Designing an antibody against the UPF0102 protein ED559_09600

The target is ED559_09600, a UPF0102 family protein from Phycisphaerales, and the sequence used here may be a single domain of it. The site takes in neighboring strands, the end of a helix and nearby loops. The binder is an antibody Fv, the paired variable domains of a heavy and a light chain. All structures and binding effects described here come from computation, and none has been measured.

Target sequence: MLRFLAKDSSVGARGERTAARWLKKQGYRVMGRNVRVGVGEADIVCLAPDKKTIVIVEVKARIALKQDGPRPERNVGCRKQQKLRSVARSVARKLDLEDRPLRIDVVGIEFIENQRKPVVRHHPSAVSG

Starting design: VH: EVQLVESGGGLVQPGGSLRLSCAASGFTFSNLGMHWVRQAPGKGLEWVAYIADLFGITSYADSVKGRFTISADTSKNTAYLQMNSLRAEDTAVYYCARDDSDDIFTSNLYYWGQGTLVTVSS VL: DIQMTQSPSSLSASVGDRVTITCRASQSIDNELAWYQQKPGKAPKLLIYSASSLQSGVPSRFSGSRSGTDFTLTISSLQPEDFATYYCQQYERNRWTFGQGTKVEIK

Modelled complex:
């Protein structure tokens, strides 16, 4: 029986925690998770290793039997991209950091059954604008 | 158990300088995030400055921008407010304050110091 | 910047009275508003966060509510220790602003 993945805190929360830990290992500094702004929310907000760029991270996670199916982070639709751009601008305004470089990344997480380490794919600047 | 202790206040002439310190103890937060809030005698609260040093973030009220500089020394768990070109209207009790979280988006001020008085007078 | 307009600037009340203080934001701040109590010579004390969430250790006679950009602090039955000045503060942005304060005095 396939698990319902939308809004399920076990998979989504695990994915976000995994992405945050992975980003920290890559030199990112996490400012907040599940950040709500008036126009929506961001899964992770962090500072890039350059210590200047504010990064909004969209996390896509799923559980898989093996690593040969569709990637969870495949094309983010146009409507979702527009939402992420609006969220990113609102985050910058909220932080009073509108003069900082702003970037929107996507991180894909696959939890492969019978594997300890998930597959992590980081797509910097996956959403332009 | 969490304590914030301000120091460095005193009497100073207009145009002078003063450095305030806010020593933090009793918490395990990884981000030394700190606000300075001031209160002129008989007046309300005014936010002055904010630092989240882990993230390279500083912010200032328009009334102090260019004259005041906030900084932090995480090895000493201490935030500083360097106040230059002081004016009579800077006379106030200066508090340091912060929330009880490393998440910089939940900035309601839970912890407060006792305040330190700065008097700018000829 | 987001302006917080607090009213009244002062009020007189007796022990046992219901007291209501309002704060209006000049633009939407969602529920990112806090209420503080301050007694003379002391640092402010956080009472309410997220517009309506009571801080741990604060008596249940204090409550907060929101209607759009209007926020209300209510003390259901005023006690002698509640005579103080009350401030609202928005934290929707990293340019924090306080209301001007409401002094609650003994009648």
């Amino acid at each position: 029986m396939l698990r319902f993945l939308a809004k399920d805190s076990s998979v989504g929360a695990r994915g976000e925690r995994t992405a945050a830990r992975w980003l920290k290992k890559q030199g990112y500094r996490v400012m907040g998770r599940n950040v709500r702004v008036g126009v929506g929310e961001a899964d992770i907000v962090c500072l890039a290793p350059d210590k200047k760029t504010i990064v909004i991270v969209e996390v896509k996670a799923r559980i898989a039997l093996k690593q040969d199916g569709p990637r969870p982070e495949r094309n983010v639709g146009c409507r979702k991209q527009q939402k992420l751009r609006s969220v990113a601008r609102s985050v910058a305004r909220k932080l009073d950091l509108e003069d900082r470089p702003l970037r929107i990344d996507v991180v894909g997480i696959e939890f492969i059954e019978n594997q300890r380490k998930p597959v992590v794919r980081h797509h910097p600047s996956a959403v332009s604008g | 158990e969490v304590q914030l202790v301000e120091s460095g206040g005193g009497l100073v002439q207009p145009g002078g300088s003063l450095r305030l310190s806010c020593a933090a103890s009793g918490f395990t937060f990884s981000n030394l995030g700190m606000h300075w809030v001031r209160q002129a005698p008989g007046k309300g609260l005014e936010w002055v400055a904010y630092i989240a040093d882990l993230f390279g973030i500083t912010s200032y009220a328009d009334s102090v921008k260019g004259r005041f500089t906030i900084s932090a020394d995480t090895s000493k768990n201490t935030a500083y407010l360097q106040m230059n070109s002081l004016r009579a209207e800077d006379t106030a009790v200066y508090y340091c304050a912060r929330d009880d979280s490393d998440d910089i988006f939940t900035s309601n001020l839970y912890y407060w110091g006792q305040g330190t008085l700065v008097t700018v007078s000829s | 910047d987001i302006q917080m307009t607090q009213s009244p600037s002062s009020l007189s009340a007796s022990v046992g009275d219901r007291v209501t203080i309002t704060c209006r934001a000049s633009q939407s701040i969602d529920n990112e508003l806090a209420w503080y109590q301050q007694k003379p010579g002391k640092a402010p004390k956080l009472l309410i966060y997220s517009a309506s969430s009571l801080q741990s250790g604060v008596p249940s006679r204090f409550s907060g509510s929101r209607s759009g950009t209007d926020f209300t602090l209510t003390i259901s039955s005023l006690q002698p220790e509640d005579f103080a000045t009350y401030y609202c503060q928005q934290y929707e942005r990293n340019r924090w602003t306080f209301g001007q304060g409401t002094k609650v005095e003994i009648k």

Residues are numbered sequentially along each chain, without a standard antibody scheme. At the start, the heavy-chain loops CDR-H2 and CDR-H3 lie mostly against the target's strands, while the light-chain loops CDR-L1 and CDR-L3 meet the helix end around target K94. Each variant is compared with the reference, the best design so far.

What happens with heavy-chain F55H and F105Y plus light-chain N94R? F55, in CDR-H2, rests on target R29, V30, M31 and L47. F105, in CDR-H3, covers target M31, G32, V35, V45, V91, K94 and L95. N94, in CDR-L3, lies against target K94 and L95 and hydrogen-bonds to their backbone.

Result: The variant is far less likely to bind, by the model, which cannot place it reliably. More polar rings may suit these greasy surfaces poorly, and arginine adds positive charge near target K94, but the effects cannot be separated.

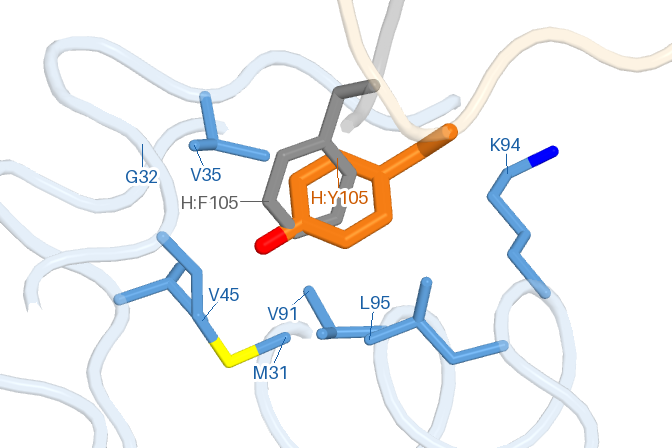
Heavy-chain F105Y near target M31, V35, V45 and L95, with the old side chain gray, the new one orange and target residues blue. Throughout, dashed lines are the polar contacts of just the one model drawn; the text goes by what most predictions agree on, which may be fewer bonds.

What does light-chain N94V do alone? The asparagine it replaces touches target K94 and L95, with hydrogen bonds to the backbone of both.

Result: The modelled interaction gets stronger, and this variant becomes the reference. Valine gives up the bond to L95 but still leans on that residue and keeps the backbone-to-backbone bond with K94. Light-chain W96 now reaches target L95, light-chain R93 meets target K94, and heavy-chain D103 meets target G32. A small nonpolar side chain is probably a better neighbor for the leucine than an amide.

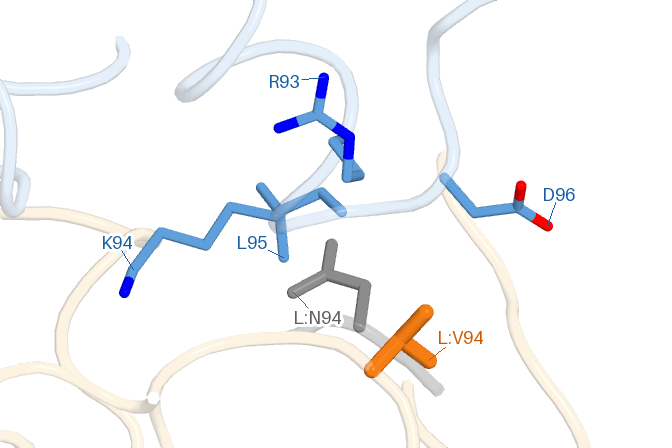
Light-chain N94V beside target R93, K94, L95 and D96.

How do heavy-chain F55Q and F105L fare with light-chain Y91L? The phenylalanines cover the strand surface around target M31, F55 also has a backbone hydrogen bond to target R100, and Y91, in CDR-L3, has one to target K94.

Result: Binding is much less likely, by the model, and no dependable pose emerges. Removing these aromatic rings plausibly leaves too little surface to hold the target, though no single swap can be blamed.

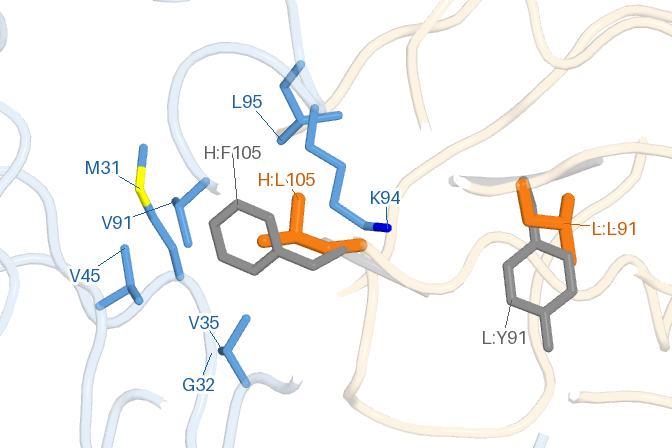
Heavy-chain F105L and light-chain Y91L, laid onto the earlier design's pose, with target M31, V45, K94 and L95.

What about heavy-chain L54Y and D103N? L54, in CDR-H2, lies against target R29 and bonds to it through the backbone. D103, in CDR-H3, touches target G32.

Result: This pair is more likely to bind, by the model, and both swaps are carried forward. The new residues keep the same partners, while heavy-chain F55 loses its bond to target R100, so the contacts do not explain the gain. An aromatic ring can stack well on arginine, and asparagine may be easier to bury than aspartate, but either swap could be responsible.

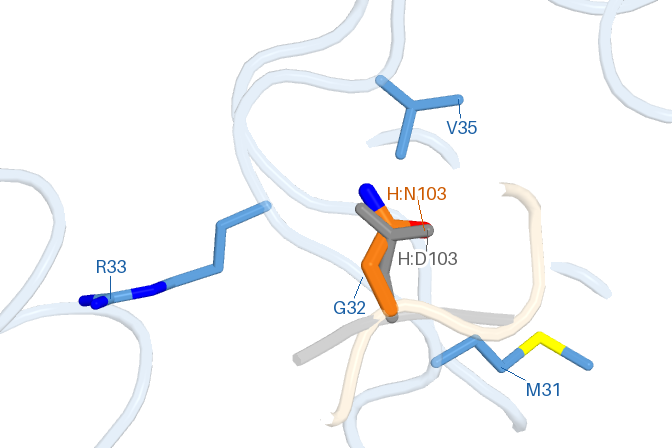
Heavy-chain D103N near target M31, G32, R33 and V35.

What follows from heavy-chain I104S? This CDR-H3 isoleucine touches target M31 and L95, and its backbone pairs with that of M31.

Result: The modelled interaction gets far weaker. Serine makes no lasting contact, and its heavy-chain neighbors suffer too, with N103 leaving target G32 and F105 leaving target K94. The light chain trades some hydrogen bonds without making up the loss. Since this is a lone swap, it is good evidence that the position needs nonpolar bulk between the target's strand and helix.

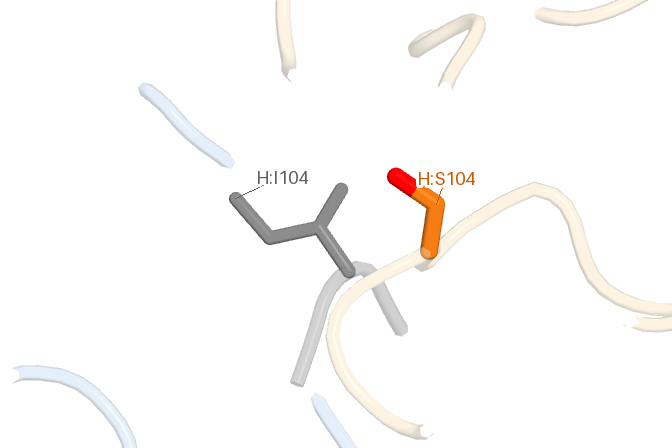
Heavy-chain I104S, with the old binder laid onto the new pose.

How does the design respond to heavy-chain F55S and F105S? F55 sits on target R29, V30, M31 and L47, and F105 spans target M31, V35, V45, V91, K94 and L95.

Result: The model makes binding far less likely, and the pose shifts. S55 only grazes R29 and M31, S105 holds nothing steadily, and hydrogen bonds to target R29, R100 and K94 disappear. The rings probably anchor the loops so that those bonds can form.

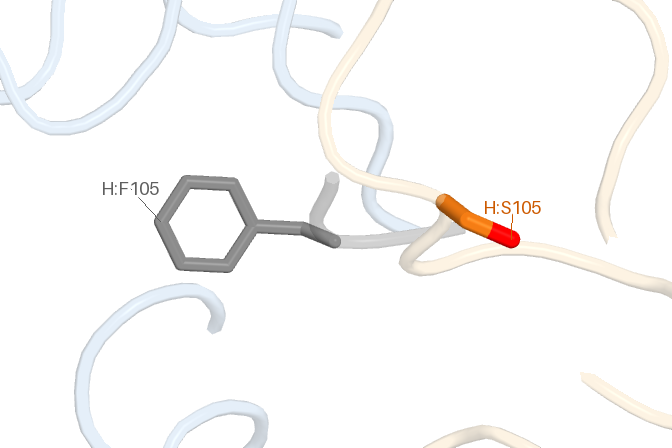
Heavy-chain F105S, with the old binder laid onto the new pose.

What do heavy-chain D102R and N103L bring to CDR-H3? D102 just brushes target M31, and N103 rests on target G32.

Result: Here the modelled interaction is much weaker. R102 finds no steady partner, and L103 merely skims target M31, G32 and R33. Heavy-chain I104 loses its backbone bond to M31, and hydrogen bonds to target K94 are reshuffled. The loop may be distorted, or a positive charge may be unwelcome near the target's arginines.

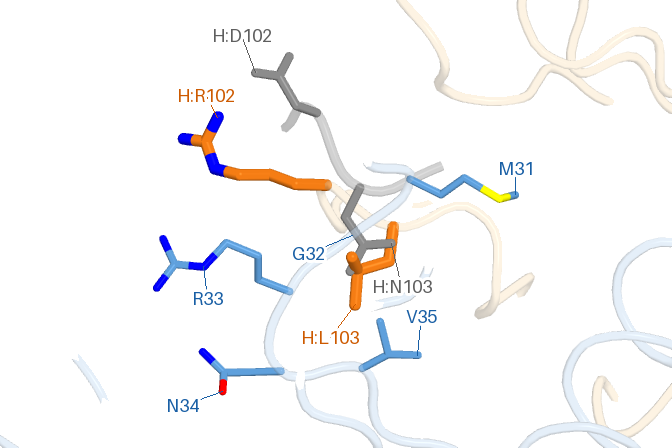
Heavy-chain N103L and D102R near target M31, G32, R33, N34 and V35.

What is the effect of heavy-chain I57D? This CDR-H2 isoleucine lies against target L97.

Result: The variant is far less likely to bind, by the model, which finds no trustworthy pose. Aspartate presumably removes a hydrophobic contact and puts a charge against leucine. Having target R100 nearby does not appear to compensate.

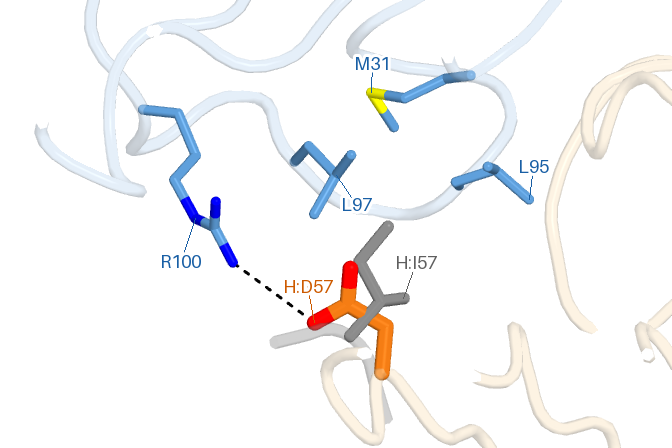
Heavy-chain I57D with target M31, L95, L97 and R100.

Where do heavy-chain S30D, D100L and D102P lead? S30, in CDR-H1, and D100, in CDR-H3, have no regular target contact, and D102 only grazes target M31.

Result: The modelled interaction gets weaker. The new residues are just as uninvolved, and light-chain V94 gains a contact with target D96. The contacts leave the decline unexplained, though a change in the shape of CDR-H3 is possible.

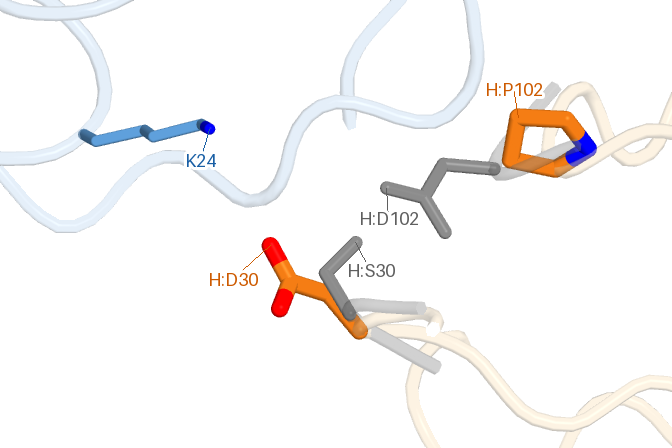
Heavy-chain D102P and S30D, shown with target K24.

What comes of heavy-chain G56W and F105I with light-chain E32M? G56, in CDR-H2, makes a backbone hydrogen bond to target R100. F105 fills the patch between strands and helix, and E32, in CDR-L1, forms a salt bridge with target K94.

Result: Binding becomes much less likely, by the model. W56 keeps the bond and adds contacts with target R29, L47 and K51. However, I105 misses target V91 and L95, heavy-chain I104 also leaves L95, and M32 cannot make the salt bridge. Extra surface at the edge apparently does not offset these central losses.

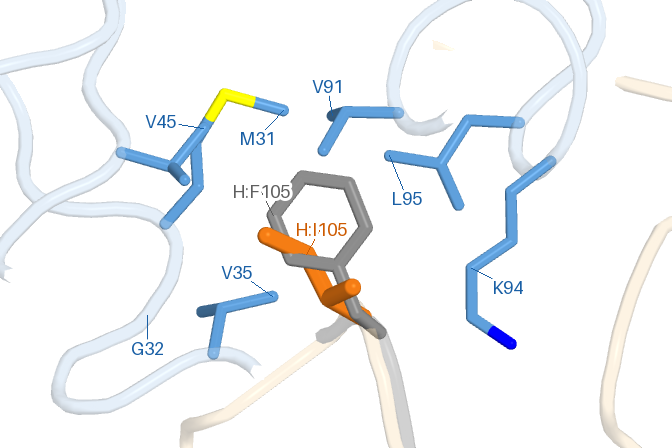
Heavy-chain F105I among target M31, V35, V45, V91, K94 and L95.

How do heavy-chain L32Y and G56S work with light-chain W96L? L32, in CDR-H1, has no steady target contact, G56 bonds to target R100, and W96, in CDR-L3, touches target L95.

Result: The modelled interaction gets stronger, making this the new reference. S56 keeps the backbone bond, while Y32 and L96 make no lasting target contact. Heavy-chain S59 now hydrogen-bonds to target D96, and light-chain R95 rests against that aspartate too. Meanwhile heavy-chain F55 leaves target L47, N103 leaves target G32, and I104 loses its backbone bond to target M31. The binder may be settling toward D96, but the credit belongs to the swaps as a group.

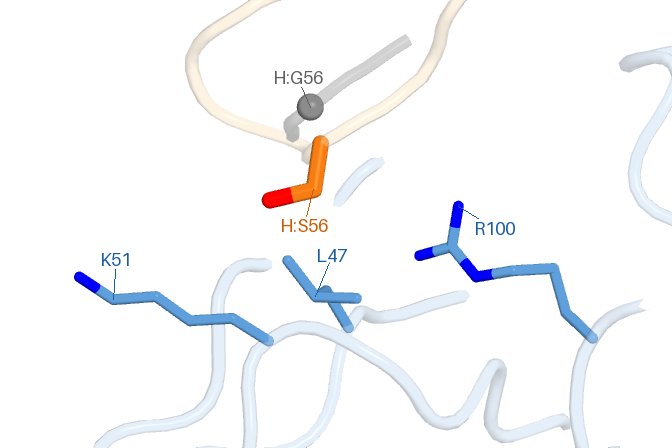
Heavy-chain G56S near target L47, K51 and R100.

What happens with heavy-chain S56R and light-chain Y91L? S56 has the backbone bond to target R100, and Y91 by now only brushes target K94.

Result: This variant is less likely to bind, by the model. R56 keeps the bond and reaches target L47 and K51, but its charge sits close to the like charges of target R29 and K51. L91 has no steady contact. In CDR-H3, I104 moves from target L95 to V35, and F105 trades target M31 and V45 for V37. Repulsion, crowding or lost support from Y91 could each contribute.

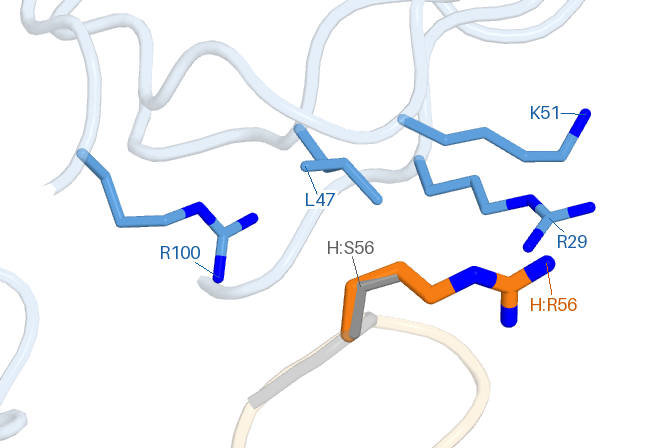
Heavy-chain S56R beside target R29, L47, K51 and R100.

What does light-chain R95A change? This CDR-L3 arginine lies against target D96 and forms a salt bridge with it.

Result: The modelled interaction weakens. Alanine no longer holds D96, and light-chain R93 loses touch with target K94. Heavy-chain I104 regains its bond to target M31 and F105 reaches target V91, yet that is not enough. The lone swap suggests that the charge pair is useful.

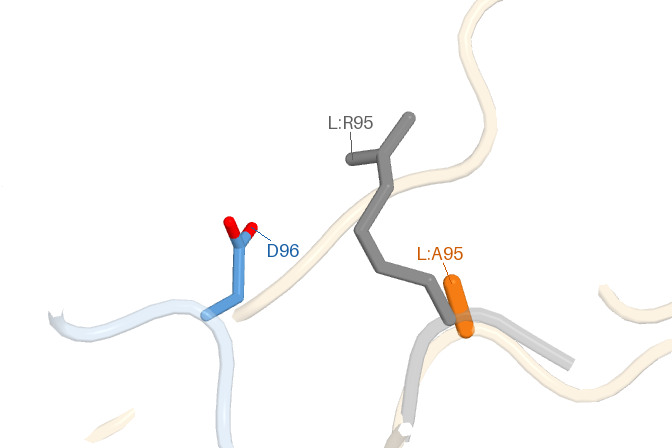
Light-chain R95A next to target D96.

How do heavy-chain S56W and F105Y combine with light-chain E32D? S56 bonds to target R100, and E32 pairs with target K94. F105 touches target M31, V35, V45, K94 and L95, with a backbone bond to K94.

Result: The design is far less likely to bind, by the model. D32 preserves the salt bridge, and W56 keeps its bond while touching target L47 and K51. Y105 retains V35, V45 and L95 but lets go of M31 and K94. Its hydroxyl may fit this nonpolar patch badly, although the bulky tryptophan could also be displacing the binder.

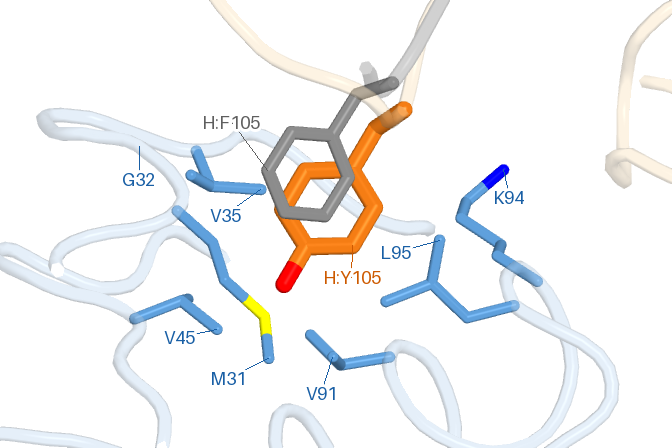
Heavy-chain F105Y among target M31, V35, V45, V91, K94 and L95.

The best design overall carries heavy-chain L32Y, L54Y, G56S and D103N with light-chain N94V and W96L. It is far more likely to bind than the starting design, by the model, and its interface is predicted with confidence.

Final design: VH: EVQLVESGGGLVQPGGSLRLSCAASGFTFSNYGMHWVRQAPGKGLEWVAYIADYFSITSYADSVKGRFTISADTSKNTAYLQMNSLRAEDTAVYYCARDDSDNIFTSNLYYWGQGTLVTVSS VL: DIQMTQSPSSLSASVGDRVTITCRASQSIDNELAWYQQKPGKAPKLLIYSASSLQSGVPSRFSGSRSGTDFTLTISSLQPEDFATYYCQQYERVRLTFGQGTKVEIK

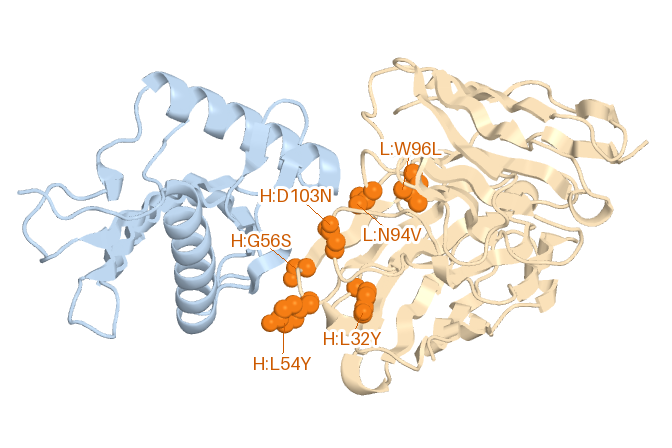
The whole final complex, with the target pale blue, the binder pale orange and side chains that differ from the start as orange spheres.

The predictions favor a hydrophobic center built from heavy-chain I104 and F105 on target M31, V35, V45 and L95, flanked by heavy-chain F55 on target R29 to M31 and heavy-chain I57 on target L97. Lone swaps support nonpolar bulk at heavy-chain 57 and 104. Every variant that replaces a phenylalanine here fares far worse, though always with other swaps present.

Around that center, the predictions favor a small nonpolar residue at light-chain 94 beside target L95 and arginine at light-chain 95 facing target D96. The best design also keeps an acid at light-chain 32 for target K94, tyrosine at heavy-chain 54 against target R29, and serines at heavy-chain 56 and 59 that bond to target R100 and D96. The changes to avoid are polar or charged residues in the hydrophobic center and, less certainly, bulky or positive side chains at heavy-chain 56 and remodelling of heavy-chain D102.